# An antibody Fv against ribosomal protein bS16

The target is bS16, a protein of the bacterial small ribosomal subunit. The site covers a central helix, the loop after it, part of a second helix, and nearby residues from the strands and N-terminus.

Target sequence: MAVQIRMKRVGAINRSQWRIVVADVKMPRDGRFIEEIGSYDPLPLDEKFKINKDRLEYWLGQGARLSPSVKSLIKRAAKKTKKLTGAKS

Starting design: VH: QVQLVQSGAEVKKPGASVKVSCKGSGYTDDDYGMHWVRQAPGQRLEWIGEIYLLINFPKYNQKFKGRVTLTVDISASTAYMELSSLRSEDTAVYYCARNDSEKMSLIWGQGTLVTVSS VL: DVVMTQSPLSLPVTPGEPASISCRSSQSLLSKYIGNRLNWYLQKPGQSPQLLIYGGSNRASGVPDRFSGSGSGTDFTLKISRVEAEDVGVYYCMQSFELPHTFGQGTKVEIK

This is the structural model for those sequences.
């Protein structure tokens, strides 16, 4: 079974929010999932992104892939942290 | 078709360091892990550690912590393993291996013989 | 660390005959979500390891159907229904249930 870490749409009709979930790649994007490991709310000005690092590392270590949207979130979060702490990486 | 090509064999003296490179080809995805495994003569395979290119976060087998450093150069699609304070017991073939997300298993490089002799 | 124990360590076989290799782990490798975290590799002479079986029983792409894996939890078996000359080498089981990942001792299969 191949697994992917991706976003599942939740929230009200006019207020989309997302769960970051681990799911079988063959399952529909908004269907059943194995584990929820984070959340994403695009509406706040500085967008709220939370992810459980231990579960992320576990699933990556098992060979799970990141969807393009989750990859983008992680890259933006890493870049934002680097900018706030100066030139340190 | 994923391929991993490692640097050539090395001969080192005790106390030196060695840096083995592992260049990926045949894919452009950067959300994979690179693992390092060694095999000393007549011994079983031994996992050294892993590093995830996207988040540049290494994890080490505690047995090697303090002597091994895993790094990546994403622009060159190349991972590196540096092992310091070499001893004769470190003589082994060192392999890199990439996650295969479809099989949740490993795709291996060709191996690099490191010989530590006085 | 999870201890992986293979038997036999040496397995001389006659071409065309079956072969069987056992792998036992010191703890269950059965993940609640993704099944058994046990892979089988073959290292042919002078080559790097190559994947035969993943998840205890799934044949990797391009692996002949004479190879099969079975078992669950702590006890796993690799079977070759009819050994061919190209099957010689050292067979390893590896667990990926927890870090550090660990390997069995290896089983050397050779033609007698």
């Amino acid at each position: 079974m191949a697994v992917q870490i991706r976003m599942k749409r939740v929230g009200a009709i006019n207020r989309s929010q997302w769960r970051i979930v681990v799911a079988d790649v063959k399952m529909p994007r908004d269907g059943r999932f194995i584990e929820e490991i984070g959340s994403y709310d695009p509406l706040p000005l500085d967008e709220k992104f939370k992810i459980n690092k231990d579960r992320l590392e576990y699933w990556l270590g098992q060979g799970a892939r990141l969807s393009p949207s989750v990859k983008s979130l992680i890259k933006r979060a890493a870049k934002k942290t680097k900018k706030l702490t100066g030139a340190k990486s | 078709q994923v391929q991993l090509v490692q640097s050539g064999a090395e001969v080192k003296k005790p106390g030196a360091s060695v840096k083995v490179s592992c260049k990926g080809s045949g894919y452009t995805d950067d959300d994979y892990g690179m693992h390092w495994v060694r095999q000393a003569p007549g011994q079983r395979l031994e996992w050294i550690g892993e590093i995830y290119l996207l988040i540049n976060f290494p994890k080490y087998n505690q047995k090697f912590k303090g002597r091994v450093t895993l790094t990546v150069d994403i622009s060159a699609s190349t991972a590196y393993m540096e092992l310091s304070s070499l001893r004769s017991e470190d003589t082994a073939v060192y392999y890199c291996a990439r996650n295969d997300s479809e099989k949740m298993s490993l795709i291996w490089g060709q191996g690099t013989l490191v010989t530590v002799s006085s | 660390d999870v201890v992986m124990t293979q038997s036999p360590l040496s397995l001389p076989v006659t071409p065309g005959e079956p072969a069987s290799i056992s792998c036992r782990s010191s703890q269950s490798l059965l993940s609640k979500y993704i099944g058994n975290r046990l892979n089988w590799y073959l290292q042919k002479p002078g080559q790097s390891p190559q994947l035969l079986i993943y998840g205890g029983s799934n044949r990797a792409s391009g692996v002949p159907d004479r190879f099969s894996g079975s078992g669950s939890g702590t006890d796993f078996t690799l079977k070759i229904s009819r050994v061919e000359a190209e099957d010689v080498g050292v067979y390893y089981c590896m667990q990926s249930f927890e870090l550090p990942h660990t390997f069995g001792q290896g089983t050397k299969v050779e033609i007698k």

All structures and effects on binding described here are predicted by computation, and none has been measured in a laboratory. Binder residues are labelled VH or VL, and numbering is sequential along each chain rather than following an antibody scheme. Each mutant is made from, and compared with, the best design so far.

## CDR-H2, CDR-L1 and the central helix

VH p.Tyr52Met + p.Phe57Thr is predicted to bind better. VH Tyr52 rests on target Leu60 and hydrogen bonds to the backbone of Leu60 and Gly61, whereas methionine lies along Glu57, Leu60 and Gly61. VH Thr57 keeps the phenylalanine's contact with target Glu57 and adds a hydrogen bond to Lys53. A flexible chain and a small polar group may fit this partly charged helix face better than two rings, though their contributions cannot be separated. Both edits are carried forward.

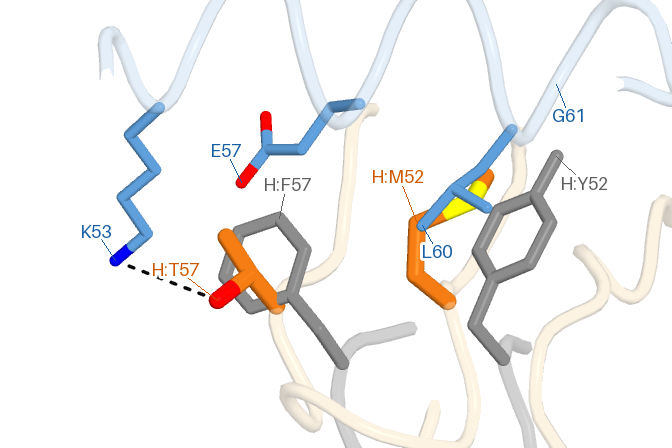
VH p.Tyr52Met + p.Phe57Thr, with old side chains in gray, new ones in orange, and target Lys53, Glu57, Leu60 and Gly61 in blue. Dashes in these pictures mark polar contacts in a single prediction; the text goes by what most predictions agree on, which may be fewer bonds.

With VL p.Ser31His, predicted binding is essentially unchanged. The serine has no lasting contact with the target, while the histidine reaches target Trp59. Contact between rings is often useful, but here it brings no clear benefit alone, and the edit is set aside.

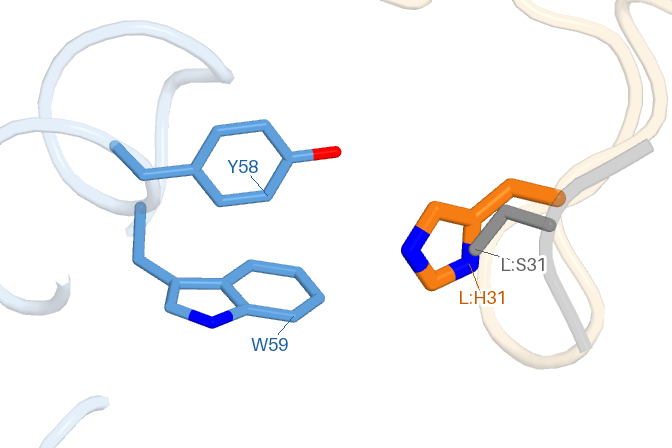
VL p.Ser31His beside target Tyr58 and Trp59.

VH p.Met52Lys + VL p.Arg37Tyr is strongly disfavored by the calculation. The mutant cannot be placed reliably on the target, so its contacts are unknown. Lysine would bring a charge to where VH Met52 meets the hydrophobic target Leu60, and tyrosine may not reproduce the hydrogen bond from VL Arg37 to target Gln62. Either could be responsible, and neither is kept.

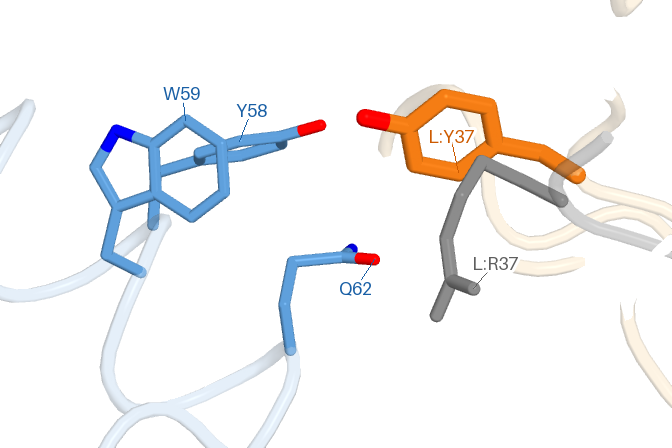
VL p.Arg37Tyr, laid onto the earlier design's pose, with target Tyr58, Trp59 and Gln62.

## CDR-H1, CDR-H3 and the basic patch

VH p.Asp29Gln + p.Tyr32Glu is expected to reduce affinity. In the best design so far, VH Asp29 forms a salt bridge with target Arg65, and VH Tyr32 has no stable target contact. The mutant's binding geometry is uncertain, so contacts cannot explain the result. Moving the negative charge and removing a ring might disturb CDR-H1. Both edits are dropped.

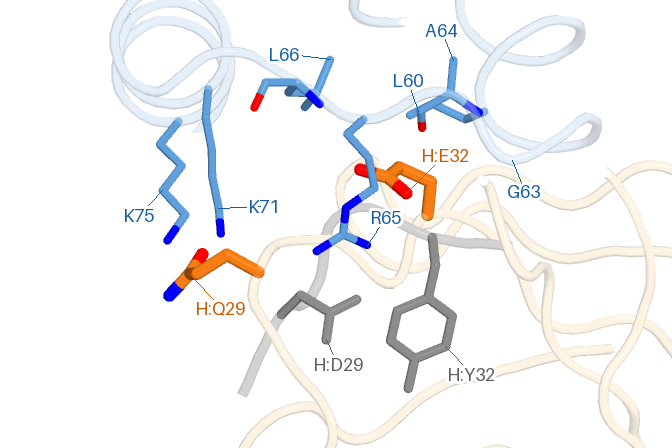
VH p.Asp29Gln + p.Tyr32Glu, superimposed on the earlier design's pose, with target residues including Arg65, Leu66, Lys71 and Lys75.

The modelled interface deteriorates with VH p.Asp31Glu + p.Met52Tyr. VH Asp31 pairs with target Arg65 and hydrogen bonds to the backbone of Leu66. The longer glutamate still touches Leu66 but trades those bonds for a salt bridge to Lys71. Tyrosine at VH 52 loses the methionine's contact with target Glu57, and VH Asn99 loses its bond to the target Gly61 backbone. Either larger side chain could be shifting the fit, and neither is retained.

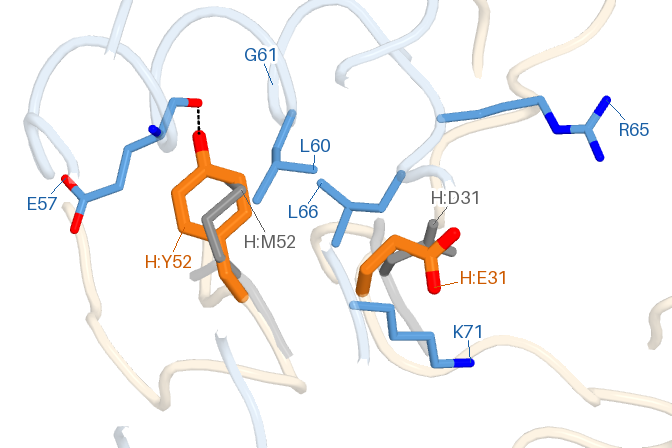
VH p.Asp31Glu + p.Met52Tyr with target Glu57, Leu60, Gly61, Arg65, Leu66 and Lys71.

VH p.Asp29Phe + VL p.Ser31His is favored by the calculation. VH Phe29 gives up the salt bridge to target Arg65 and finds no steady partner on the target, while VL His31 again meets target Trp59. Nearby, VH Tyr32 settles against target Arg65, and VH Asp31 leaves target Leu66 and gains a salt bridge to Lys71. Since the histidine alone makes little difference, the gain probably comes from VH Phe29 rearranging CDR-H1, or from the two edits acting together. Both are carried forward.

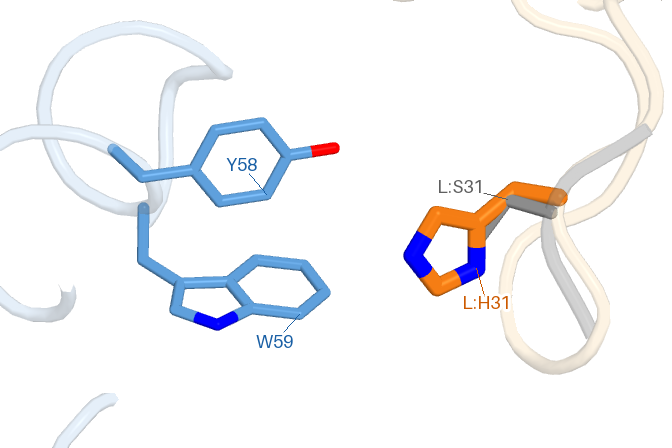
The VL p.Ser31His edit of this mutant, with target Tyr58 and Trp59.

VH p.Asp100Asn + p.Ser101Asp leaves predicted binding about the same. The pair moves a negative charge one step along CDR-H3, away from VH 100, where neither residue engages the target. An acid near target Arg65 looks complementary, but VH Asp101 only grazes Gly63 and Arg65, whereas the serine sits against Arg65. Gains and losses elsewhere appear to cancel, and the edits are not adopted.

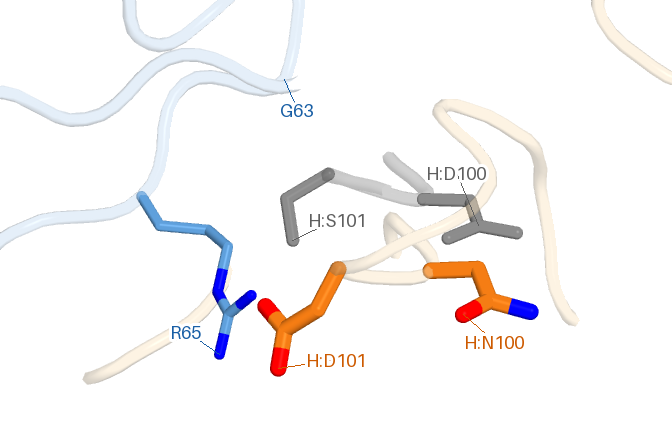
VH p.Asp100Asn + p.Ser101Asp near target Gly63 and Arg65.

## Around target Glu57, Trp59 and Gln62

VH p.Thr57Ile + VL p.Arg37Leu is predicted to bind worse. Isoleucine keeps the threonine's contact with target Glu57 but loses Lys53. Leucine cannot make the arginine's side-chain hydrogen bond to target Gln62 and hardly reaches that residue. Both edits put hydrocarbon opposite polar target groups, which plausibly explains the loss, and both are discarded.

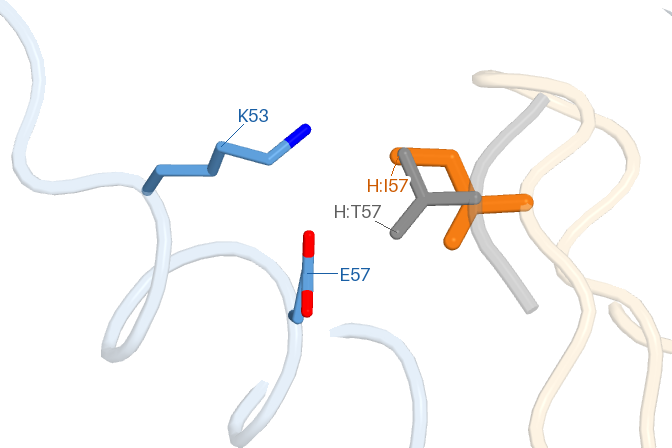
VH p.Thr57Ile opposite target Lys53 and Glu57.

The modelled interface improves with VL p.Ile34Leu. Isoleucine contacts target Met1 and Trp59, while leucine contacts Val3, Trp59 and Gln62. The two are alike in size and hydrophobicity, so shape is the likely cause: branching farther from the backbone may seat leucine better between strand and helix. Several VH contacts also shift. The edit is carried forward.

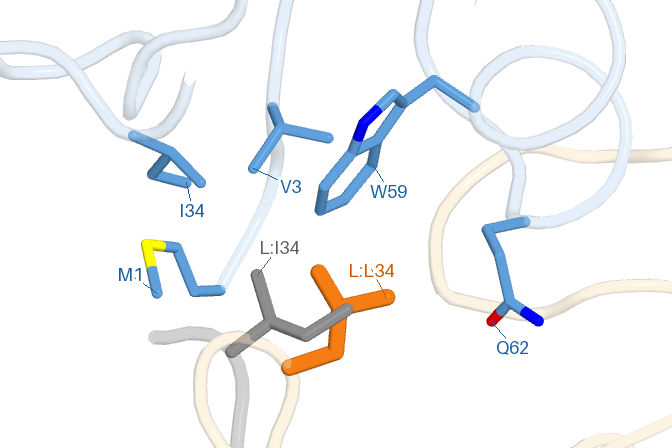
VL p.Ile34Leu among target Met1, Val3, Ile34, Trp59 and Gln62.

VL p.Leu34Asn is expected to reduce affinity sharply. No dependable model of this complex emerges. Asparagine is close to leucine in shape, but its amide needs hydrogen-bond partners that the largely nonpolar side chains of target Val3 and Trp59 are poorly suited to supply. This suggests that the position needs hydrophobicity as well as shape, and leucine stays.

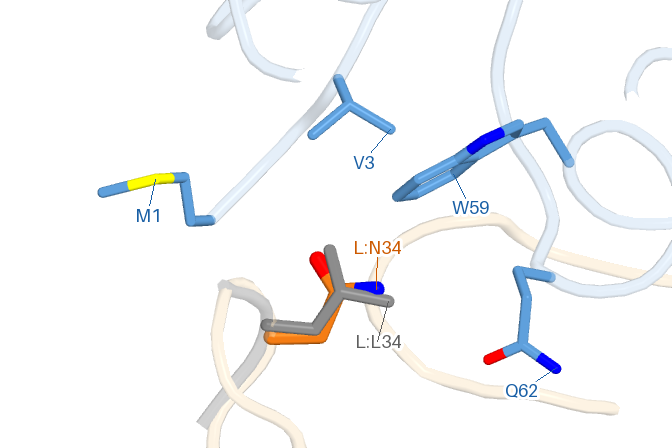
VL p.Leu34Asn with target Met1, Val3, Trp59 and Gln62.

For VH p.Leu53Pro + p.Asn56Gly + p.Thr57Ser, predicted binding is improved. Serine hydrogen bonds to target Glu57, which the threonine simply lies against. VH 53 and 56 have no persistent target contact before or after, but proline and glycine may help shape the CDR-H2 turn. VH Asn99 gains bonds to the backbone of target Leu60 and Gly61, and the VL Ser96 backbone bonds to target Gln62, although VH Asp30 loses its salt bridge to target Lys75. No single edit can be credited, and all three are kept.

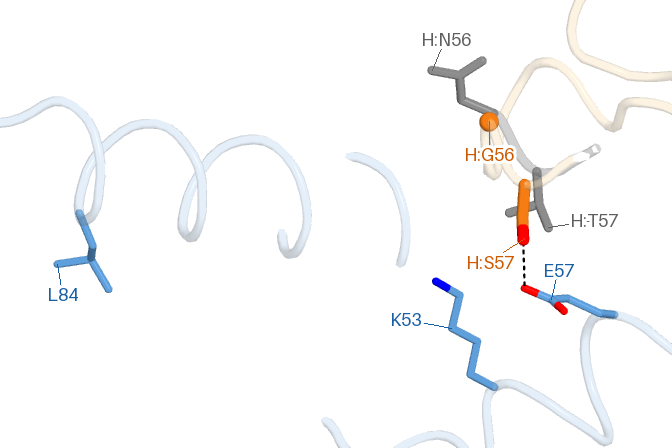
VH p.Asn56Gly + p.Thr57Ser with target Lys53, Glu57 and Leu84.

VL p.His31Asn + p.Lys32Pro is disfavored by the calculation. Asparagine preserves the histidine's hydrogen bond to target Tyr58 but loses its contact with Trp59. Neither residue at VL 32 engages the target, though proline could distort CDR-L1, which would fit VL Leu34 parting from target Val3. The cause may be the missing ring, the constrained backbone or both. Neither edit goes forward.

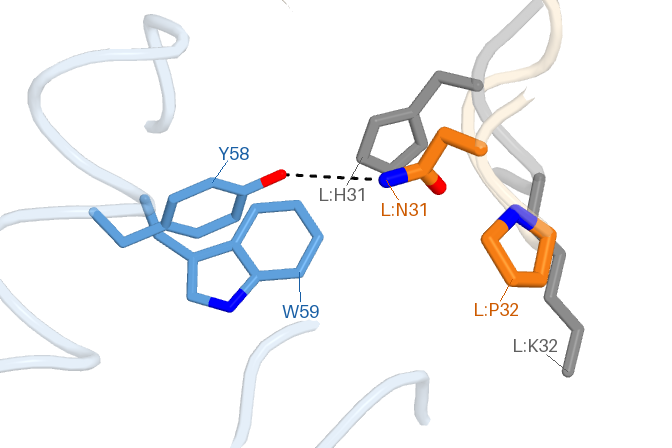
VL p.His31Asn + p.Lys32Pro next to target Tyr58 and Trp59.

## Around target Leu60 and Gly61

VH p.Ile55Tyr is predicted to bind far worse. Isoleucine touches target Leu60, while tyrosine spreads across Leu56, Leu60 and Ile74. Elsewhere, VH Met52 loses target Glu57, VH Ser101 loses its bond to the target Gly63 backbone, and VL Leu34 loses target Val3. The bulky ring may gain local contact at the expense of the overall fit, although these changes do not clearly account for so large a drop. Isoleucine is retained.

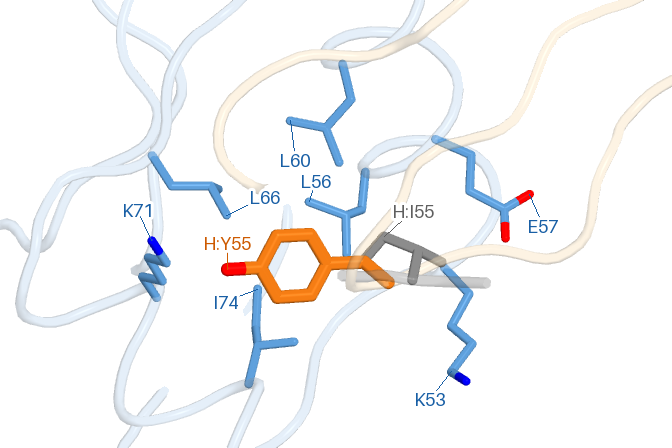
VH p.Ile55Tyr with target residues including Leu56, Leu60 and Ile74.

With VH p.Met52Tyr + VL p.His31Asn + VL p.Phe97Leu, predicted binding is reduced. VH Tyr52 keeps target Leu60 but again lacks the contact with Glu57. VL Asn31 loses target Trp59 and only brushes Tyr58. The backbone hydrogen bond from VL Phe97 to target Gln62 fades to a marginal contact with leucine, perhaps because the ring helps position CDR-L3. Any of these losses could contribute, and none of the edits is kept.

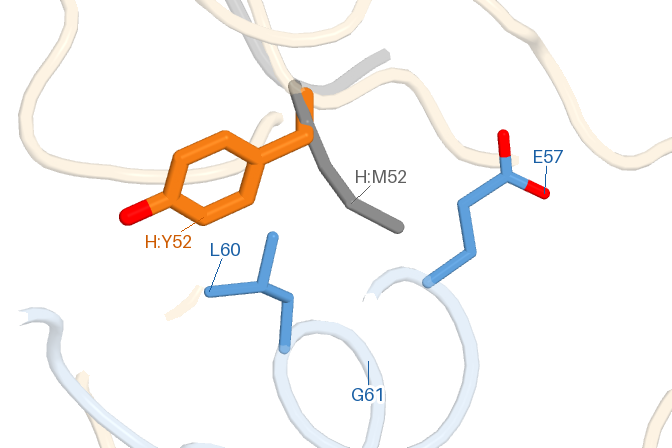
VH p.Met52Tyr against target Glu57, Leu60 and Gly61.

VH p.Asp31Gly + p.Glu50Met + p.Ser57Thr makes the modelled interface deteriorate severely. Glycine removes the salt bridge to target Lys71, and threonine loses the serine's hydrogen bond to Glu57, scarcely reaching Lys53. Methionine contacts target Gly61 more fully than the glutamate does, but VH Asn99 and Ser101 lose their bonds to the backbone of target Leu60 and Gly63, respectively. The added packing apparently fails to offset the lost polar contacts, and all three edits are dropped.

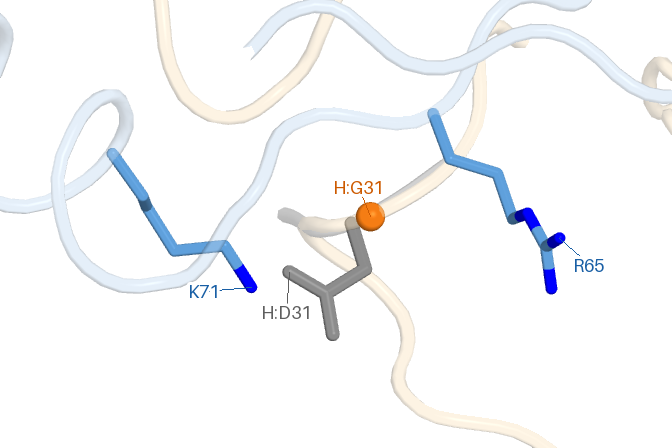
VH p.Asp31Gly near target Arg65 and Lys71.

## The whole interface

The best design overall is the mutant that adds VH p.Leu53Pro + p.Asn56Gly + p.Thr57Ser, and it is predicted to bind far better than the start. In full, it carries VH p.Asp29Phe + p.Tyr52Met + p.Leu53Pro + p.Asn56Gly + p.Phe57Ser and VL p.Ser31His + p.Ile34Leu.

Final design: VH: QVQLVQSGAEVKKPGASVKVSCKGSGYTFDDYGMHWVRQAPGQRLEWIGEIMPLIGSPKYNQKFKGRVTLTVDISASTAYMELSSLRSEDTAVYYCARNDSEKMSLIWGQGTLVTVSS VL: DVVMTQSPLSLPVTPGEPASISCRSSQSLLHKYLGNRLNWYLQKPGQSPQLLIYGGSNRASGVPDRFSGSGSGTDFTLKISRVEAEDVGVYYCMQSFELPHTFGQGTKVEIK

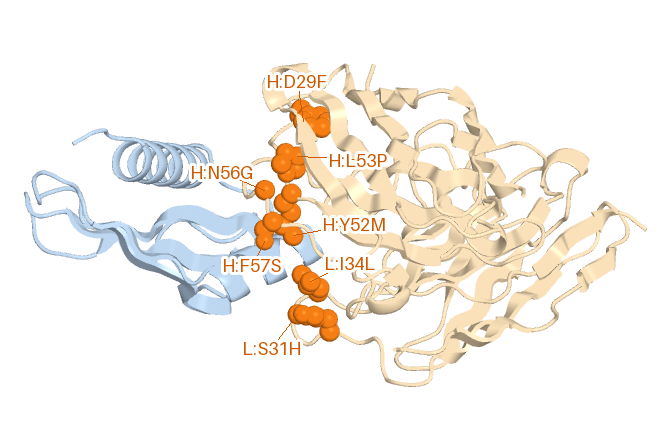
The final complex, with the target in pale blue, the binder in pale orange, and side chains that differ from the start as orange spheres.

## What bS16 wants from a binder

The predictions favor medium-sized hydrophobic side chains on the nonpolar patches. The clearest cases, each tested by single edits, are VL Leu34 against target Val3 and Trp59, and VH Ile55 against target Leu60. VH Met52 along the central helix and VL His31 at target Tyr58 and Trp59 are favored in combination with other edits. So are VH Phe29, Pro53 and Gly56, which may act through loop shape. VH Leu54 covers the second helix but is never varied.

Around these patches, the favored models supply matched polar partners: acidic VH Asp30 and Asp31 for target Lys71, and the small VH Ser57 and basic VH Lys59 for target Glu57. VH Tyr32 meets target Arg65, VL Arg37 and the CDR-L3 backbone hold target Gln62, and VH Asn99 and Ser101 bond to the target backbone at the end of the central helix.

The predictions argue most directly against a polar residue like asparagine at VL 34 and a bulky ring at VH 55. With less certainty, since the edits come in groups, they disfavor tyrosine or lysine at VH 52, asparagine at VL 31, and replacing VH Asp31 or VL Arg37.